Side-chain requirements of a minibinder directed at cytochrome c

The surface covered by the binder, on a cytochrome c from Cytophagaceae, consisted of a short helical stretch and neighbouring loops, where nonpolar side chains lay among charged residues and exposed backbone. The binder was a helical protein of 73 residues. All structures were computed, and every outcome reflected a prediction about the interface rather than a measured affinity.

Target sequence: MKTISKFIMTVALGVAAFGFEAKAEDFPADIKPLMQKYTCFACHKVDARLVGPAYKDVAKKKYSVDKIVALIAKPQPSNWPGYPPMAPMTNVPKEDAVKLAKYIISLK

Starting binder sequence: QPYGPREAWEVAMELYYKGDKKKLKELVERILSDEEFMKELAEELAGGGADEARVYKIVKSFLEWLLKKAKEQ

Here is the predicted structure of the unmutated complex.
Amino acid sequence: MKTISKFIMTVALGVAAFGFEAKAEDFPADIKPLMQKYTCFACHKVDARLVGPAYKDVAKKKYSVDKIVALIAKPQPSNWPGYPPMAPMTNVPKEDAVKLAKYIISLK
Amino acid sequence: QPYGPREAWEVAMELYYKGDKKKLKELVERILSDEEFMKELAEELAGGGADEARVYKIVKSFLEWLLKKAKEQ
């Protein structure tokens, strides 16, 4: 009679440990305001595509900090076939772009 | 159209990726024709942290690009 409850609890624990940690992430205090200021969240999510690729998929490219900083200013749409082209983000100062790039490459 | 502003933005992208050009065209035309909805969309995407007028211009330009893509073929 408790067998179904025991099985469900075991499966739910495994799924919860595996599935939920990637869905809703707290942003570092210095990152969220930058992403809002430069409109990053209009086109990007951390763990799913929107207009552009998920930031976790960008992290999987293993770009250097300097490469992401350059791509923010001058995107290369050929790196992401099937996505709309990203507009150049020339309004992002290098200091802010470095912070954003370090955050993006830290994602798993 | 039945969507709130951010939901409509996300639904438009899903229609784009699915290649449903008819529904994409219909949705984007309704959004672009509704100035109050456009302002609400820009406000939501700006999130209190970005220049709303700049966001409005970005959003409008992108929706016009989507509409052009929906009309191709």
């Amino acid at each position: 009679m408790k067998t179904i409850s025991k099985f469900i609890m075991t499966v739910a624990l495994g799924v919860a440990a595996f599935g939920f940690e990637a869905k809703a992430e707290d942003f570092p205090a210095d990152i969220k305001p930058l992403m809002q200021k430069y409109t990053c969240f209009a086109c990007h999510k951390v763990d799913a595509r929107l207009v552009g690729p998920a930031y976790k998929d960008v992290a999987k490219k293993k770009y250097s900090v300097d490469k992401i900083v350059a791509l923010i200013a001058k995107p290369q749409p050929s790196n992401w076939p099937g996505y709309p082209p990203m507009a150049p983000m020339t309004n992002v100062p290098k200091e802010d772009a470095v912070k954003l790039a370090k955050y993006i490459i830290s994602l798993k | 159209q039945p969507y709130g502003p951010r939901e409509a933005w996300e639904v438009a992208m899903e229609l784009y990726y699915k290649g449903d050009k008819k529904k994409l065209k219909e949705l984007v035309e309704r959004i672009l024709s509704d100035e109050e909805f456009m302002k609400e969309l820009a406000e939501e995407l700006a999130g209190g942290g970005a220049d709303e007028a700049r966001v409005y211009k970005i959003v409008k330009s992108f929706l016009e690009w989507l509409l052009k893509k929906a009309k191709e073929q």

In the starting model, the binder's first helix laid Trp9, Glu10, Met13, Tyr16 and Tyr17 across the region around target Leu50, Val51 and Pro84. Its fourth helix contributed Arg54, Val55, Phe62 and Trp65, while Leu45 in the third helix and Ala50 in a loop met the target's helical stretch. In each trial a script mutated the best design so far, termed the current lead.

The first trial, Tyr17→Leu with Arg54→Gly, amounted to a large predicted setback. Binder Tyr17 had rested against target Arg49, Tyr83 and Pro84 and hydrogen-bonded to the backbone of Leu50 and Val51, while binder Arg54 had bonded to target Asn91. Neither new side chain could form such bonds, but the variant could not be placed reliably, leaving its contacts unknown.

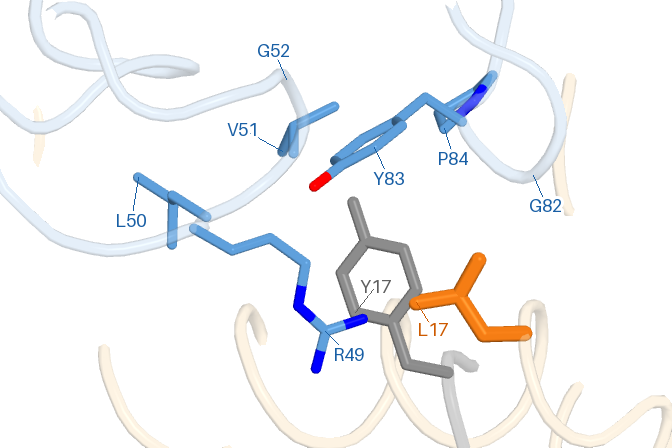
Tyr17→Leu beside target Arg49, Leu50, Val51 and Tyr83, with the old side chain in gray, the new in orange and target residues in blue. In every panel, a dashed line is a polar contact in that particular model; the description keeps to bonds found in a majority of the models.

With Lys23→Arg and Ala50→Gly, the binder was predicted to bind about equally well. Position 23, in the second helix, made no lasting contact in either form. Binder Ala50 had leaned on target Lys37, whereas glycine only grazed Gln36 and Lys37, suggesting that the methyl group contributed little. Neither mutation was kept.

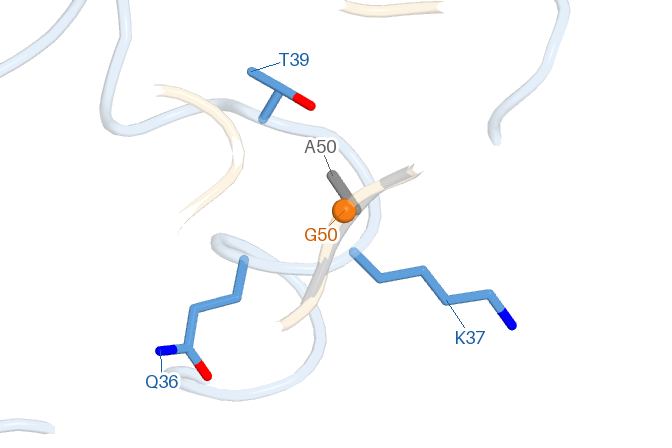
Ala50→Gly near target Gln36, Lys37 and Thr39.

Relative to the current lead, Trp9→Phe with Gly47→His gave a poorer predicted binder. Binder Trp9 had covered target Val51 and hydrogen-bonded to the backbone of Ala42, while the binder's loop residue Gly47 had merely brushed target Gln36. Phenylalanine lacks the indole NH, a plausible cause, although no dependable complex emerged and the histidine may have contributed.

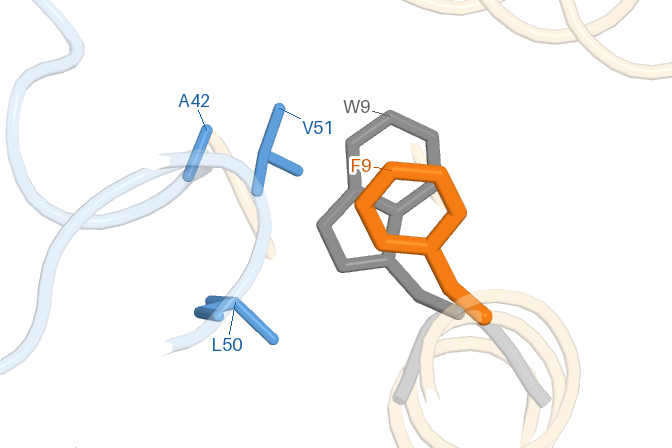
Trp9→Phe, overlaid on the earlier pose, with target Ala42, Leu50 and Val51.

Predicted binding after Tyr17→Ile and Arg54→His was far worse than that of the current lead. The binding mode was uncertain. A branched aliphatic residue probably could not reproduce the tyrosine's reach to the target backbone, but the effect of altering the binder's contact with target Asn91 could not be separated out.

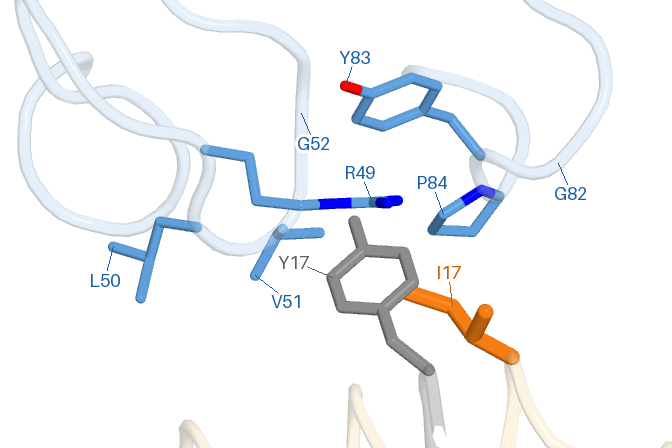
Tyr17→Ile among target Arg49, Leu50, Val51, Tyr83 and Pro84.

The Met13→Ala and Phe62→Val mutations left predicted affinity about the same. Binder Met13 had touched target Leu50, Val51 and Pro84, and binder Phe62 the latter two. Alanine retained only Val51, which the new valine scarcely reached. Binder Tyr16 and Tyr17 also left target Pro84, and Tyr17 lost its bond to target Leu50. New hydrogen bonds from binder Tyr16 and Arg54 to the target backbone, at Gly82 and Pro88 respectively, may have compensated. The pair was not carried forward.

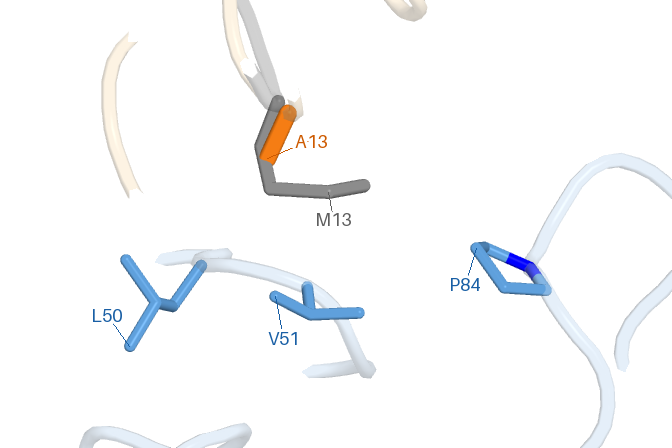
Met13→Ala facing target Leu50, Val51 and Pro84.

Met13→Leu with Tyr17→Glu was expected to weaken binding greatly. Leucine preserved the nonpolar character of position 13, whereas glutamate put a charge where a ring had met target Tyr83 and Pro84. Burying that charge could be costly despite the nearby target Arg49, though the model was too uncertain to show this.

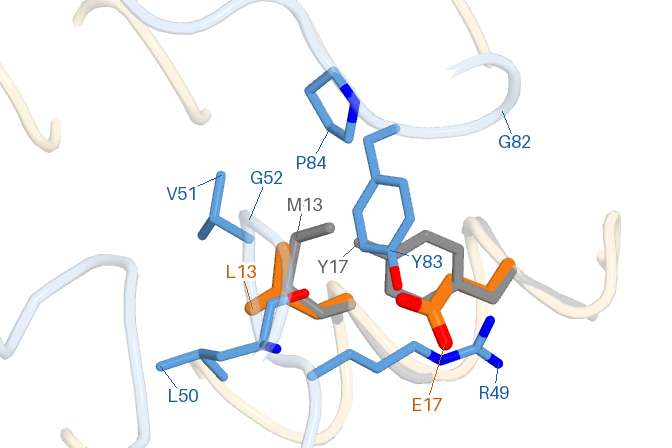
Tyr17→Glu and Met13→Leu, overlaid on the earlier pose, with target Arg49, Leu50, Val51 and Pro84.

The seventh trial, Tyr17→Asp with Arg54→Lys, was a severe predicted setback. Lysine conserved the positive charge near target Asn91, but aspartate was presumably too short and too polar to fill the tyrosine's place between the target loops. No credible placement was available to check this reading.

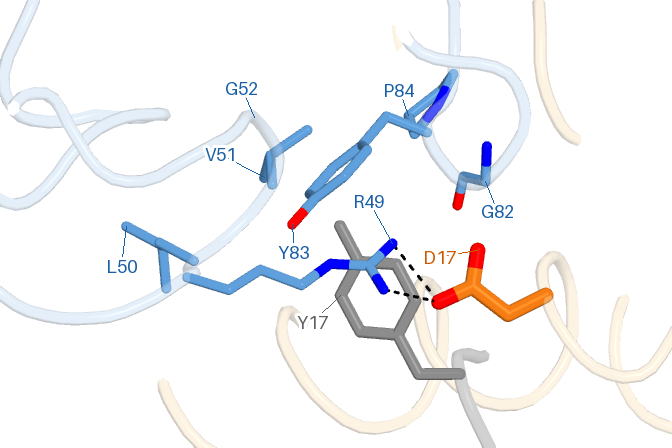
Tyr17→Asp beside target Arg49, Leu50, Val51 and Tyr83.

When Tyr16→Phe and Tyr17→Leu were made, the binder was predicted to bind far worse. Its position on the target was unresolved. Phenylalanine retained the ring that had lain on target Pro84, while leucine gave up both ring and hydroxyl, making position 17 the likelier source of the loss.

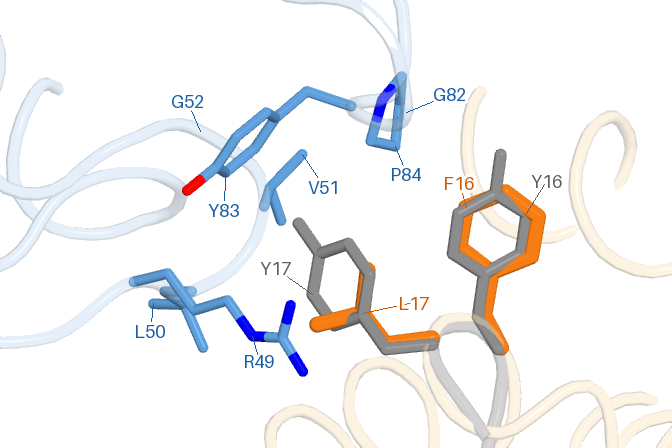
Tyr17→Leu and Tyr16→Phe, overlaid on the earlier pose, with target Arg49, Gly82, Tyr83 and Pro84.

Compared with the current lead, Glu10→Arg with Leu45→Met made a poorer predicted binder. Binder Glu10 had formed a salt bridge with target Lys45 and rested on Leu50. Arginine lost the bridge and only skimmed that leucine, while binder Met45 kept the contact with target Ala42. Binder Met13 also lost target Pro84, and binder Tyr17 its bond to target Leu50. Charge reversal beside a lysine was a reasonable, though unisolated, explanation.

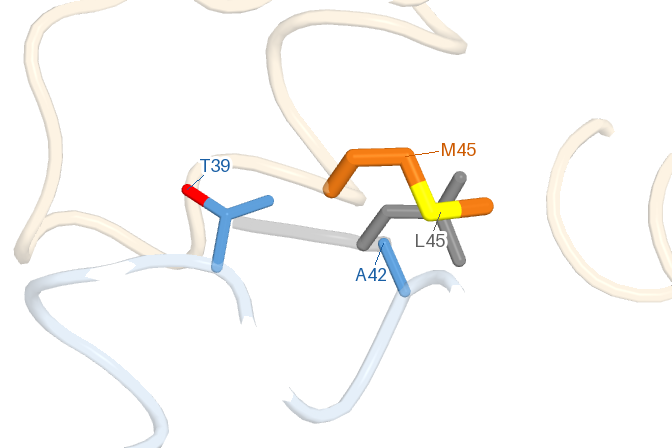
Leu45→Met next to target Thr39 and Ala42.

After Tyr17→Asp and Phe62→Met, computed binding fell far below that of the current lead. No trustworthy contacts could be read. Methionine could in principle have suited the nonpolar target Val51 and Pro84, and position 62 had already accepted valine, so suspicion fell mainly on the aspartate.

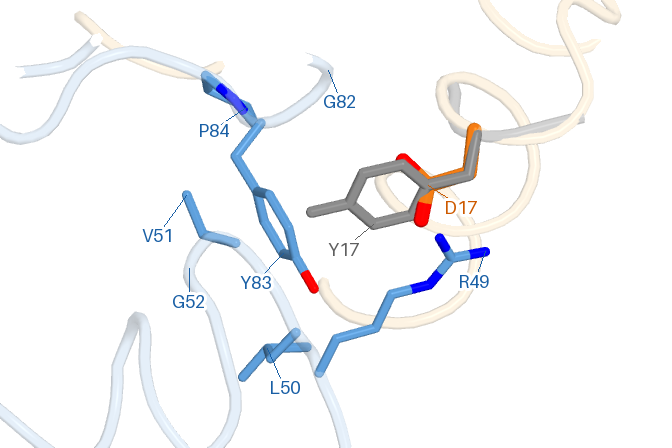
Tyr17→Asp, overlaid on the earlier pose, with target Leu50, Val51, Tyr83 and Pro84.

The Tyr17→Asp and Trp65→Tyr mutations severely compromised predicted affinity. Binder Trp65 had lain over target Pro84 and Pro85, and because proline rings pair well with aromatic faces, a smaller ring may have offered less. The complex was poorly defined, however, and the aspartate had accompanied large losses with Trp65 intact.

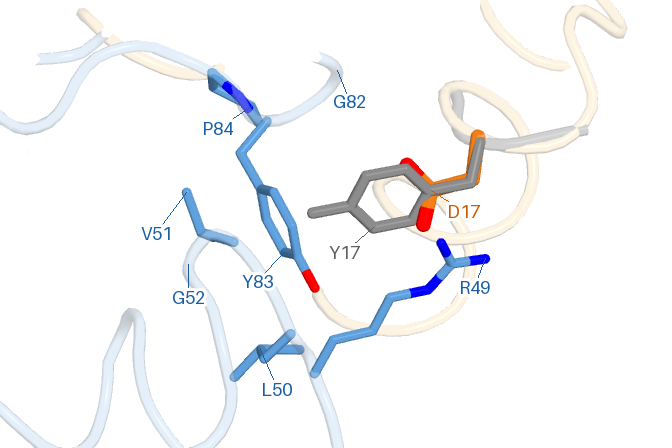
Tyr17→Asp, superimposed on the earlier pose, near target Arg49, Val51 and Tyr83.

Glu10→Gln with Tyr16→Lys was expected to weaken binding sharply. The pair neutralised the partner of target Lys45 and replaced the ring on target Pro84 with a flexible cation. The shift toward positive charge may have suited a surface bearing Lys45 and Arg49 poorly, but the variant found no convincing orientation.

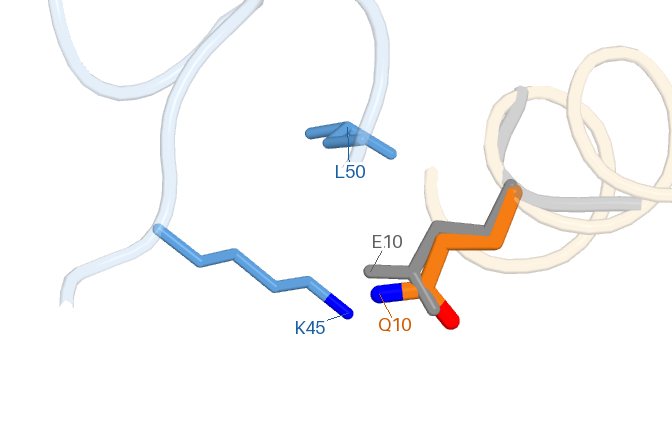
Glu10→Gln, overlaid on the earlier pose, with target Lys45 and Leu50.

The thirteenth trial, Leu45→Phe with Arg54→Thr, was predicted to be a neutral change. Phenylalanine sat against target Ala42 as leucine had, while threonine gave up target Asn91 and found no stable partner. The arginine's hydrogen bond therefore seemed dispensable, unless the larger ring offset its loss. The starting design remained the current lead.

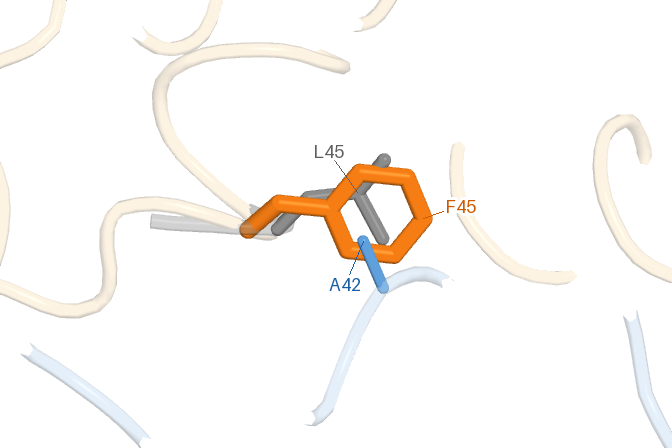
Leu45→Phe beside target Ala42, with the old binder overlaid on the new pose.

With Glu10→Asp and Ala50→Phe, the binder was predicted to bind worse. Aspartate kept the charge but had less reach toward target Lys45, and phenylalanine added bulk where alanine had met target Lys37. Either could have been responsible, and the modelled arrangement was too doubtful to decide.

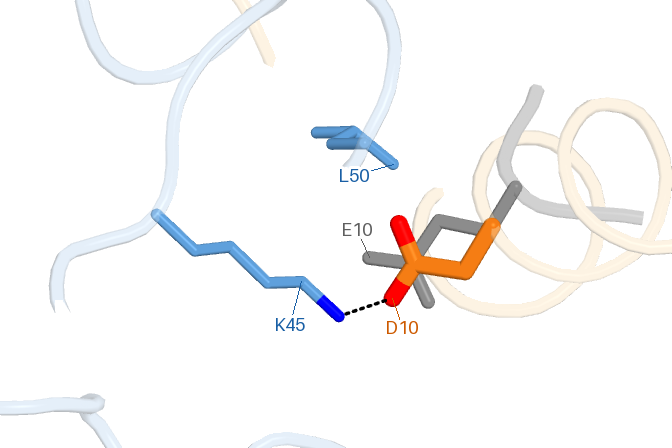
Glu10→Asp near target Lys45 and Leu50.

Relative to the current lead, Ala50→Gly with Phe62→Val gave a better predicted binder. Glycine lightly touched target Gln36, Lys37 and Thr39, and valine held target Val51 without the phenylalanine's contact to Pro84. Binder Tyr16 and Tyr17 also left that proline, but Tyr16 settled against target Gly82 and hydrogen-bonded to its backbone, while binder Arg54 bonded to the backbone of target Pro88. The same bonds had appeared in the fifth trial, suggesting that a smaller residue at position 62 let the binder seat differently. Neither mutation was tested alone, and both passed into the new lead.

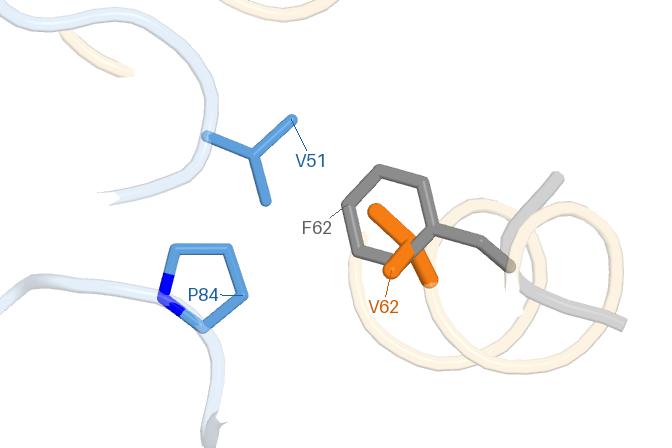
Phe62→Val facing target Val51 and Pro84.

Predicted binding after Trp9→Phe and Glu10→Trp was far worse than that of this new lead. Binder Phe9 kept target Val51 but lost the backbone bond to Ala42. Binder Trp10 took up that bond, retained the glutamate's contact with target Leu50 and added Phe20. The binder shifted, its Met13 leaving target Leu50 and its Ala8, Leu15 and Leu27 meeting target Ile8, Val15 and Phe7, respectively. These extra nonpolar contacts apparently did not make up for disturbing the original fit.

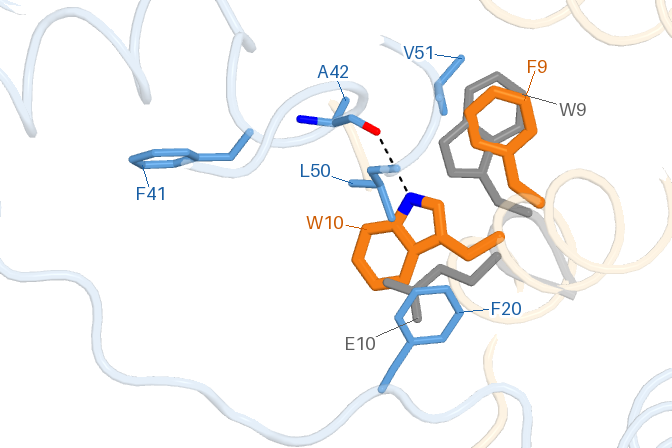
Glu10→Trp and Trp9→Phe with target Phe20, Ala42, Leu50 and Val51, the old binder overlaid on the new pose.

The Tyr16→Phe and Ile58→Ala mutations compromised predicted affinity. Without its hydroxyl, binder residue 16 lost the bond to target Gly82 and only grazed Gly82 and Pro84. In the fourth helix, alanine no longer reached target Ala87 as isoleucine had, and binder Arg54 lost its bonds to target Pro88 and Asn91. Both mutations removed contacts, so they may have shared the cost.

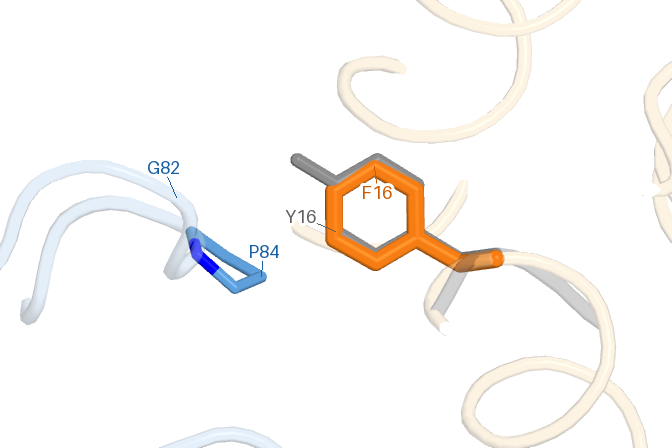
Tyr16→Phe beside target Gly82 and Pro84.

Gly49→Asn with Lys68→Arg was expected to improve binding. Binder Gly49, in a loop, had hardly touched target Gln36 and Lys37. Asparagine hydrogen-bonded to the backbone of both and to target Thr39, and it rested against Lys37. Binder residue 68 had no persistent contact before or after, so the amide, able both to donate and to accept hydrogen bonds, was the likelier contributor, though it was not isolated. The gain came even as binder Arg54 lost its bonds to target Pro88 and Asn91, and both mutations were carried forward.

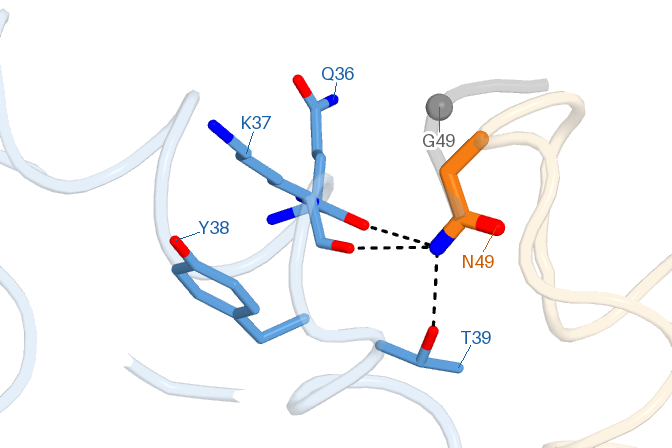
Gly49→Asn alongside target Gln36, Lys37, Tyr38 and Thr39.

The nineteenth trial, Tyr17→Gln with Val62→Met, was a large predicted setback. Glutamine preserved the contact with target Arg49 and the backbone bond to Leu50 but lost Tyr83, while methionine touched target Val51 and Pro84 as valine had in the current lead. Binder Met13 also lost target Leu50 and Pro84, and binder Tyr16 no longer rested on target Gly82. Hydrogen bonding alone thus seemed unable to replace the ring at position 17, although the longer residue at 62 may also have interfered.

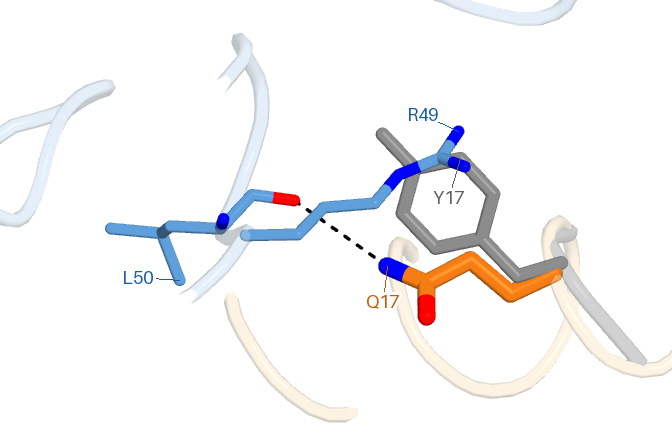
Tyr17→Gln with target Arg49 and Leu50, the old binder overlaid on the new pose.

The best design overall came from the eighteenth trial and carried Gly49→Asn, Ala50→Gly, Phe62→Val and Lys68→Arg. It was predicted to bind far better than the starting design, and its interface was modelled with confidence.

Final binder sequence: QPYGPREAWEVAMELYYKGDKKKLKELVERILSDEEFMKELAEELAGGNGDEARVYKIVKSVLEWLLRKAKEQ

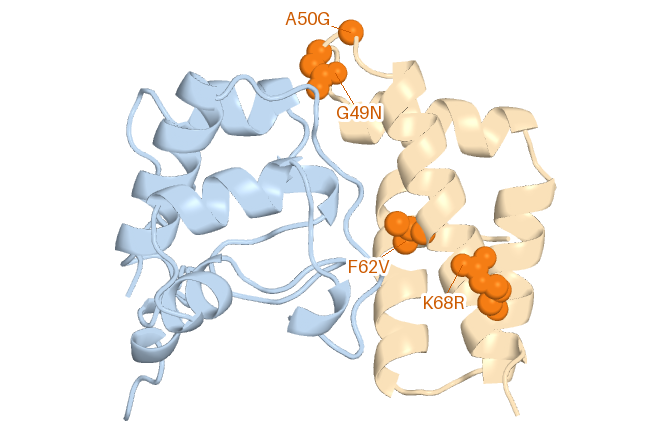
The final complex, with the target in pale blue, the binder in pale orange and side chains that differ from the start as orange spheres.

Taken together, the predictions favored a binder that covered the nonpolar patch at target Leu50, Val51, Tyr83 and Pro84 while hydrogen-bonding to nearby backbone. The clearest preference was for tyrosine at binder position 17, since every variant lacking it fared far worse, whatever the accompanying mutation. With less certainty, they favored binder Trp9 and Tyr16, whose polar ring groups reached target Ala42 and Gly82, and Glu10 near target Lys45 and Leu50, although its salt bridge was absent from the final model. Binder Met13, Ile58 and Trp65 supplied further nonpolar contact.

The predicted gains came with a compact valine at binder position 62 paired with glycine at 50, and with a hydrogen-bonding asparagine at 49 paired with arginine at 68. Positions 13, 23, 45 and 54 each tolerated a change in at least one pairing. The predictions argued against aliphatic, acidic or amide replacements for Tyr17 and, more tentatively, against removing the hydrogen-bonding groups at positions 9 and 16, replacing Glu10, or adding bulk at position 50.